# A helical minibinder on the surface of ribokinase

The starting design is a 74-residue, three-helix minibinder that rests against its target, ribokinase, mainly through helices 1 and 3. Every structure here is a computed model of the two proteins together, and every outcome is a prediction drawn from such models.

Target sequence: MSCLVVIGSMTTDFVVNTVRPPQMGETIEGEQFETFFGGKGANQAVVAARLGAEVSMIGAVGDDTFGEEILANLTDCGVDTSGVKIIPDQSSGSAHITVVDGDNAIVIVLGANGDVEPQLIAEADELLADVTCILLQNELPVEVVEYVIDYCHQRNITLLYDPAPAREISIDLLEKVDYLTPNETEFSVLFPEQTISDALANYPNQLIVTLGDKGVKYHDGTEIVHVPAPTIDKVVDSTGAGDTFNGALAVQLSKGKTLKEAIRFASAAAALSVTKRGAQTGAPTEQEVNVQLAQDH

Starting design: SLSPRAFAVAFYITMAAMLRAEGASEEELEYFEREYEALLEKYGGVDTEENLNRFFRDLYRVLDAMLRELRARR

A model of the two together, with the target as the first chain:
Amino acid sequence: MSCLVVIGSMTTDFVVNTVRPPQMGETIEGEQFETFFGGKGANQAVVAARLGAEVSMIGAVGDDTFGEEILANLTDCGVDTSGVKIIPDQSSGSAHITVVDGDNAIVIVLGANGDVEPQLIAEADELLADVTCILLQNELPVEVVEYVIDYCHQRNITLLYDPAPAREISIDLLEKVDYLTPNETEFSVLFPEQTISDALANYPNQLIVTLGDKGVKYHDGTEIVHVPAPTIDKVVDSTGAGDTFNGALAVQLSKGKTLKEAIRFASAAAALSVTKRGAQTGAPTEQEVNVQLAQDH
Amino acid sequence: SLSPRAFAVAFYITMAAMLRAEGASEEELEYFEREYEALLEKYGGVDTEENLNRFFRDLYRVLDAMLRELRARR
């Protein structure tokens, strides 16, 4: 059966609401505190597992309680964590978000995610032996991202590269990627002097540009295809919609679906994810996506 | 676009809120505040990105140790 491997980041995200930021030496009470499991790698792995794929994670966590909880959550979601390295004397990755009167301050701590090295992938021979698709994002060191692109190209392993967050990468490396899924901002960084239409024509069945509530565009080899976004009555939380799209796209491609079928499924999955809170907790089941697809026509 | 010091304050707020959610006593929260203040002084008021990173590393270790103790007594 299809086996997906996600190479990427894992975090714990901390959110607190306060009436104002404290001054130095001051303690104020937060109005509300929440945690979420995050990291684009973990999010995409959970999405794929919830859609019924066999999923393994490759990445790193620290030797702290947050790393233990990250791994336990992935395991509870059905993700194989045997490829996750525990980095001694290092913190797990985290995001710290303080929300004040409509504004927020965010601190990102890469932690163990920043300690991932190419050797972790090179040593993962058994996890990668039967892999049908690898998912990759931009939350690991550049050296690792570039290594994985070359690794997959040399071995004819299908690579779905989510170029998020935005980062420059050479055209030569981008051409080695089987599927590239930038949003508009990431597209502008990757293709700074091209229109979306021109770039799509140069990268048929490879470049897939997401447009939020305007849907998705790609070139099918004959023409530019625009897949409109499904209509959603109530948006609860748009966090993780991109991760849901990529996870769902990978699952469908690994099942041998056509790119058109896979994009329609992934777009419906992403639309459903915004109706629930949390990137991982909002991930839909295959049945939920199929019901949505039946309603859109 | 926050200064390193503003990030340090935001980081402290989230960690203190986590400790409170885990059932830290007022004495334990005061201990964490004293550790936070000591680390601010140790790293020059967190005036550079390098000092901010060192500050985060050390305060995070204090948080983890406290969380392990809080969870062990439940």

Binder helix 1 lies across the target's strands, meeting F14, F33, H96 and V107, and reaches the target loop around P22. Helix 3 covers target F66 and makes polar contacts with neighboring residues from D63 to E69. Each trial is compared with the working design, the best so far, which at first is the starting design.

## The polar edges

Trial 1 makes E33R in binder helix 2, where the glutamate hydrogen bonds to target T27. Predicted binding is essentially unchanged, and the mutation is not kept. The arginine finds no lasting partner, while binder F11 gains a contact with target V107. Since even a reversed charge is tolerated, the original hydrogen bond probably contributes little.

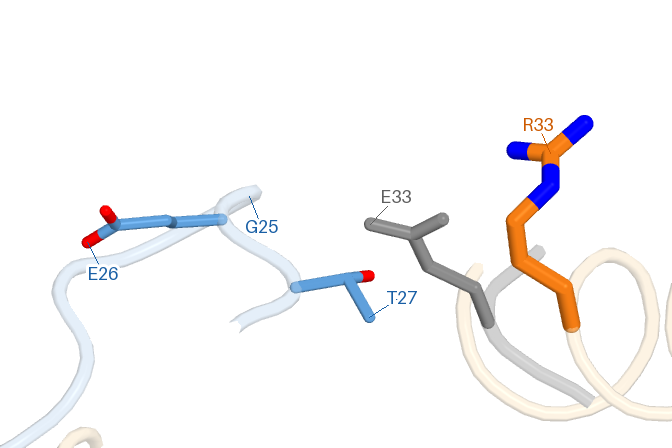
Binder mutation E33R beside target G25, E26 and T27, with the old side chain in gray, the new one in orange and target residues in blue. Each close-up shows one of several predicted models, with close polar atoms joined by dashes; only those that persist from model to model count as bonds in the text.

Trial 2 is F11Q/R68K. Binder F11 rests on target H96, while binder R68 lies against target D64 and T65, hydrogen bonds to the D63 backbone and forms a salt bridge with E68. The variant is predicted to bind worse and is set aside. It has no reliable modeled position, so its contacts are unknown. Glutamine may be too polar for the strand surface, or lysine may lack the hydrogen-bonding reach of arginine despite sharing its charge.

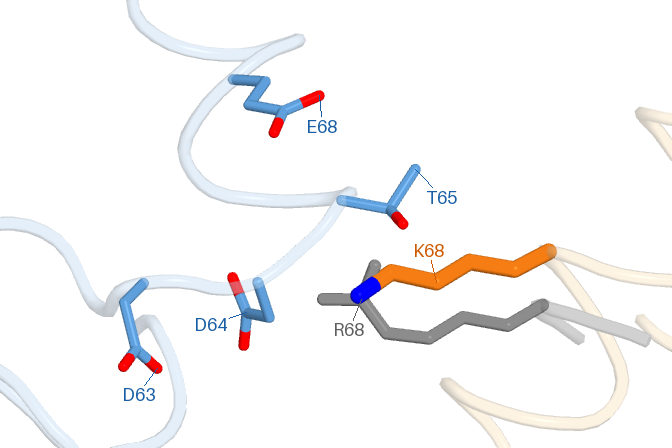
Binder mutation R68K with target D63, D64, T65 and E68.

In trial 3, V9F/R71N replaces a binder valine that touches target P22 and an arginine that pairs with target E69. The predicted effect is negative, and the working design stands. No dependable complex emerges. A phenyl ring could crowd the target loop, and neutral asparagine cannot form a salt bridge, so either change could be responsible.

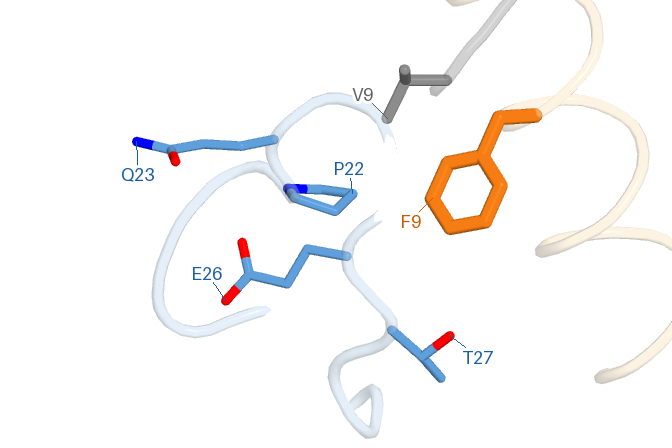
Binder mutation V9F near target P22, Q23, E26 and T27.

## Helix 1 and the aromatic cluster

Trial 4 tests M18G alone. The binder methionine lies among target F14, F33 and F66. The predicted loss is large, so methionine stays. The model cannot place the variant with confidence. A flexible, nonpolar side chain fits well between aromatic rings, and glycine probably leaves that space empty while also making the helix less stable.

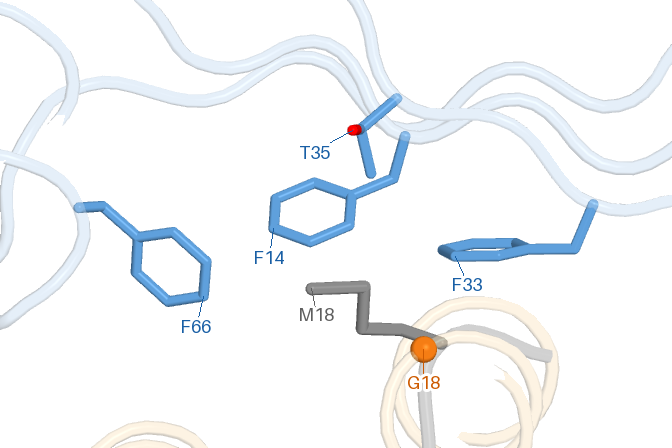
Binder mutation M18G among target F14, F33, T35 and F66.

Trial 5, I13Q/A17M, changes the binder residues that lean on target P22 and F33, respectively. By the model, this variant is less likely to bind, and it is dropped. Its placement is uncertain. Glutamine may be a poor partner for the nonpolar proline ring, or methionine may need more room than the alanine site offers.

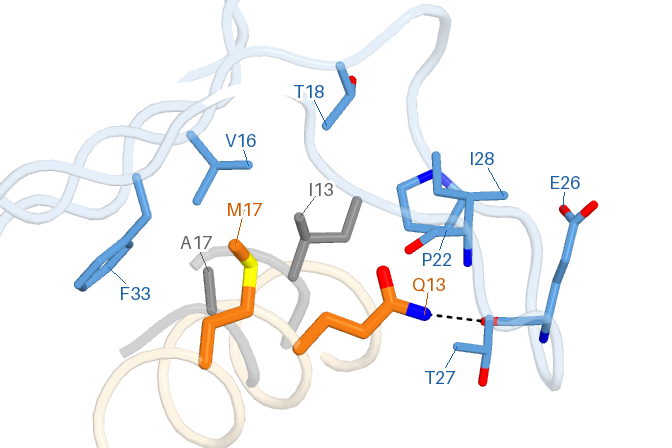
Binder mutations I13Q/A17M with target V16, T18, P22, E26, T27, I28 and F33.

## The acidic patch and the neighboring strands

Trial 6 makes D64E/R71E in helix 3. Binder D64 sits against the target's own D64 and hydrogen bonds to the backbone and side chain of target T65; binder R71 forms the salt bridge with target E69. The variant is predicted to bind far worse and is not kept. With no trustworthy pose to inspect, the likely causes are a glutamate that overshoots T65 and a new negative charge facing E69.

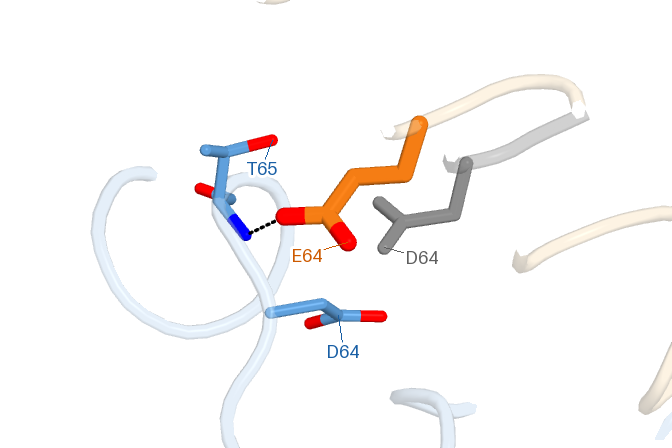
Binder mutation D64E opposite target D64 and T65.

In trial 7, L2F/F56R alters a binder loop residue touching target A105 and a helix 3 ring covering target V107 and V109. Together they are predicted to weaken binding, and neither is carried forward. The new contacts cannot be assigned. Placing a charge against valines is a plausible cost, although the bulkier loop residue may also matter.

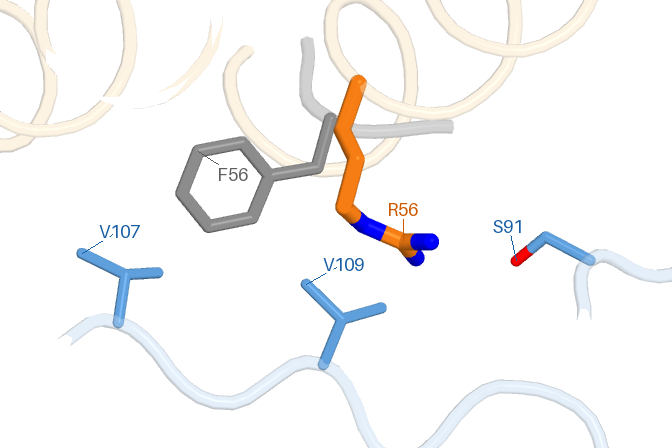
Binder mutation F56R with target S91, V107 and V109.

Trial 8 makes D64S alone, replacing the binder aspartate that touches target D64 and hydrogen bonds to T65. The result is a predicted loss, so aspartate remains. The variant has no well-defined pose. Target T65 lies at the start of a helix, where an exposed backbone NH group suits a carboxylate, and the shorter, neutral serine is probably an inadequate substitute.

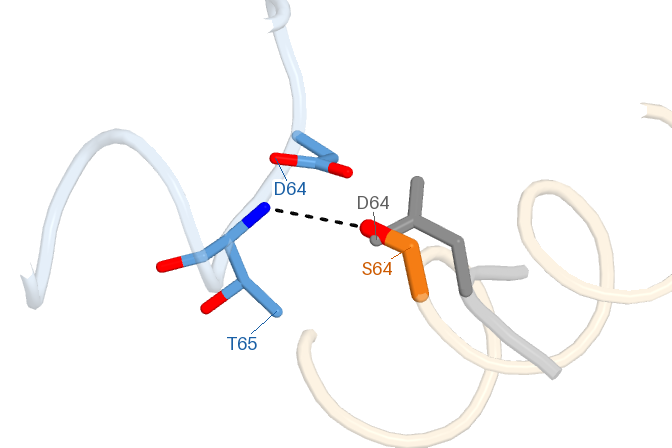
Binder mutation D64S beside target D64 and T65.

Trial 9 is R5K/F11Q, at binder positions that contact target M24 and H96, respectively. This variant is predicted to bind worse and is discarded. Its position on the target is unresolved. F11Q has now appeared in two unfavorable pairs, which suggests that the site prefers a nonpolar side chain, though neither pair isolates it.

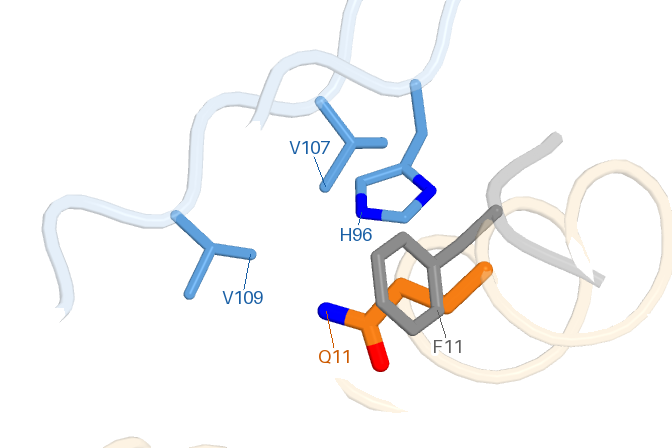
Binder mutation F11Q over target H96, V107 and V109.

Trial 10, E33Y/R68W, puts aromatic rings in place of the binder glutamate bonded to target T27 and the arginine that engages target D63, D64, T65 and E68. The predicted effect is negative, leaving the working design as it was. The model gives no firm arrangement. Because position 33 tolerated arginine, suspicion falls on the tryptophan, which cannot keep the salt bridge to target E68, but the tyrosine is untested alone.

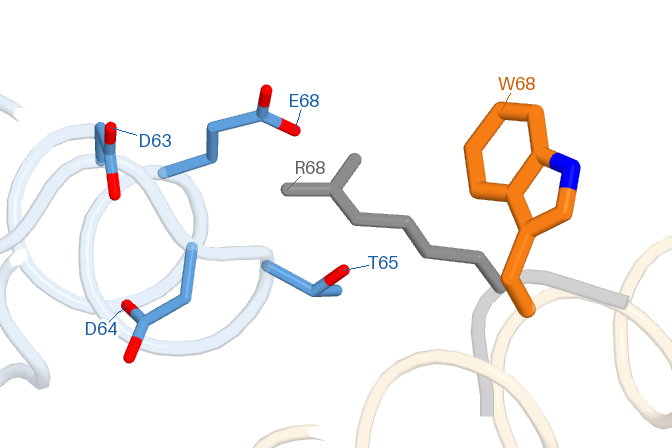
Binder mutation R68W with target D63, D64, T65 and E68.

## The strand face around target H96

Trial 11 makes A10I in helix 1, where the binder alanine only grazes target T98. The variant is predicted to bind better and becomes the working design. Binder I10 now sits against target H96 and V107. Nearby contacts shift too: binder F11 gains target V107 and V109, binder T14 gains target F14, and binder F56 loses target V107. The larger, branched side chain probably fills space that alanine left open, burying more of the strand surface.

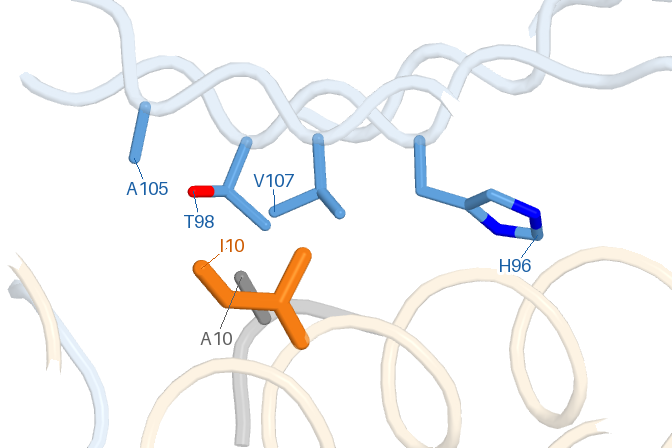
Binder mutation A10I with target H96, T98, A105 and V107.

## Helix 3 along target T65 and F66

Trial 12 adds Y60K/R68S to the design carrying A10I. Here binder Y60 lies against target D64, F66 and S91 and hydrogen bonds to that aspartate, while binder R68 touches target T65 and pairs with E68. By the model, the variant is far less likely to bind, and it is rejected. No credible pose is available. Lysine would bring a charge next to the target F66 ring, and serine gives up the salt bridge; both may contribute.

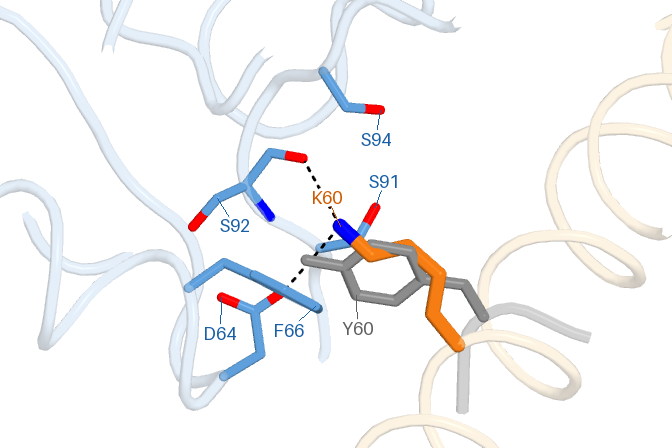
Binder mutation Y60K with target D64, F66, S91, S92 and S94.

In trial 13, F56W/L67M exchanges the binder residues resting on target V109 and F66, respectively. The predicted effect is neutral, so the pair is not adopted. Binder W56 reaches target S91 as well as V109, whereas M67 only brushes target T65 and F66. Elsewhere, binder R71 adds packing against target E69, and binder A17 loses target V16. Gains and losses may cancel, or both positions may simply tolerate other nonpolar residues.

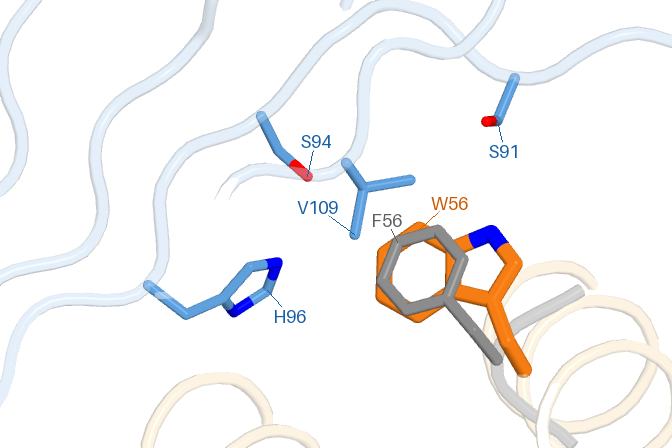
Binder mutation F56W near target S91, S94, H96 and V109.

Trial 14 tests D64H, again replacing the binder aspartate that meets target D64 and hydrogen bonds to T65. It is predicted to weaken binding greatly, and aspartate is retained. The variant cannot be placed reliably. A bulky, mostly neutral ring probably cannot reproduce the carboxylate's hydrogen bonds. Taken with the serine and glutamate variants, this suggests that both size and charge matter, although glutamate was only tried in a pair.

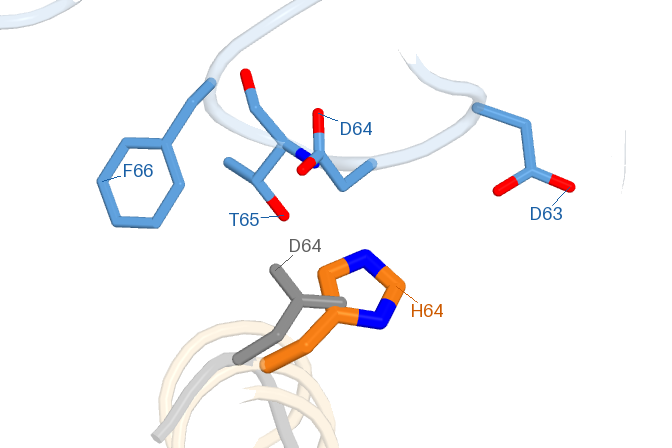
Binder mutation D64H with target D63, D64, T65 and F66.

## The shared face of helices 1 and 3

Trial 15 is F11I/Y60M. In the working design, binder F11 covers target H96, V107 and V109, and binder Y60 touches target F66, S91 and D64, hydrogen bonding to the last. The predicted gain is large, and both mutations join A10I in the working design. Binder I11 keeps target H96 and V107, and M60 keeps target F66 and S91. The side chains only lose partners, so the contacts do not explain the gain. Slimmer nonpolar residues may let the helices seat more comfortably, but neither mutation can be credited alone.

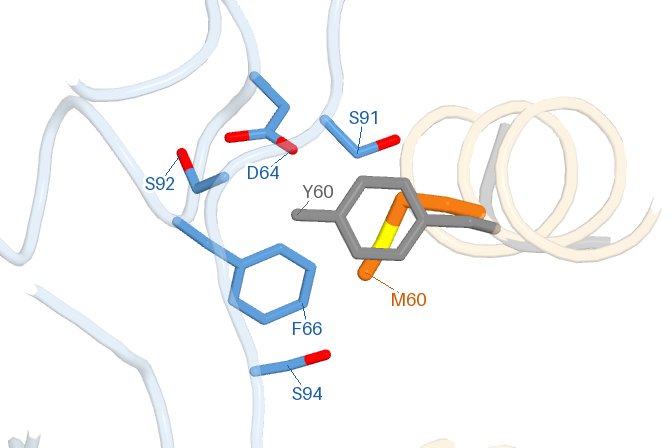
Binder mutation Y60M with target D64, F66, S91, S92 and S94.

Trial 16 makes F7Q/L67I, where the binder phenylalanine touches target V107 and the leucine touches target F66. The predicted effect is positive, and both mutations are kept. Binder Q7 still meets target V107, I67 has no persistent target contact, and binder A17 loses target V16. Again the contacts offer no clear explanation. Glutamine might suit a partly exposed site, or isoleucine might adjust the binder's own packing.

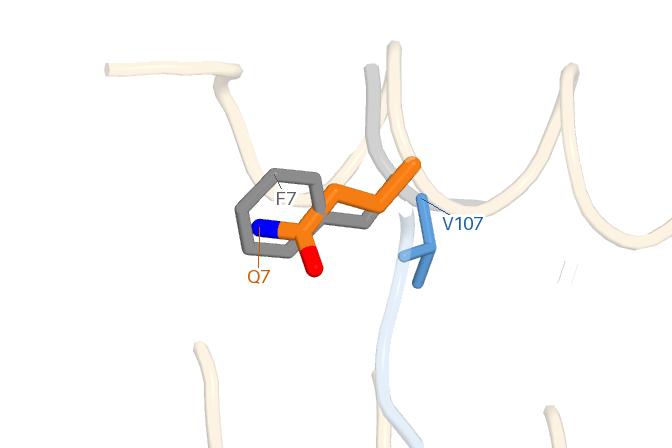
Binder mutation F7Q beside target V107.

## The whole interface

The best design of the series carries F7Q/A10I/F11I/Y60M/L67I. It is predicted to bind far better than the start, and its interface is modeled with confidence.

Final design: SLSPRAQAVIIYITMAAMLRAEGASEEELEYFEREYEALLEKYGGVDTEENLNRFFRDLMRVLDAMIRELRARR

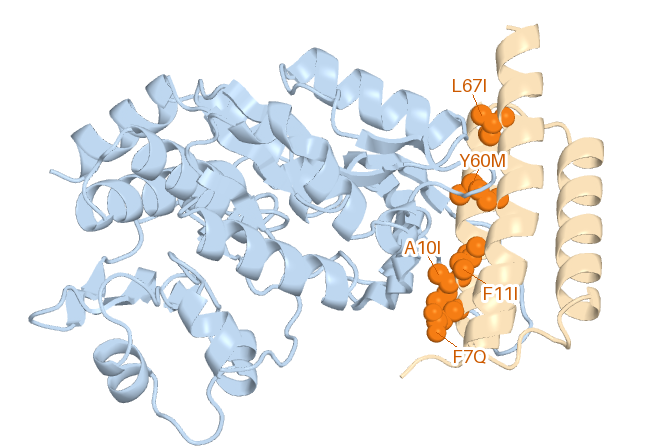
The final complex, with ribokinase in pale blue, the binder in pale orange and side chains that differ from the start as orange spheres.

Along helix 1, the predictions favor well-fitted nonpolar side chains. Binder I10 and I11 cover target H96 and V107, with binder T14 hydrogen bonding to the same histidine. Binder M18 occupies the cluster of target F14, F33 and F66, and glycine there brings a large predicted loss. Binder I13 and the small A17 are best left facing target P22 and F33, though they were only tested together.

On helix 3, the predictions favor uncharged, hydrophobic residues over the strands and aromatic cluster: an aromatic at binder position 56 against target V109, and binder M60 and L63 against target F66. The polar end appears more exacting. The models prefer aspartate at binder position 64 for target T65 and, on the evidence of paired mutations, arginines at 68 and 71 for target E68 and E69.

The changes to avoid, by these predictions, are replacing binder D64 and stripping the side chain from M18. Less certainly, they include glutamine at binder position 11, positive charges at 56 or 60, and giving up the salt bridges. Fit appears to matter more than the number of target residues touched.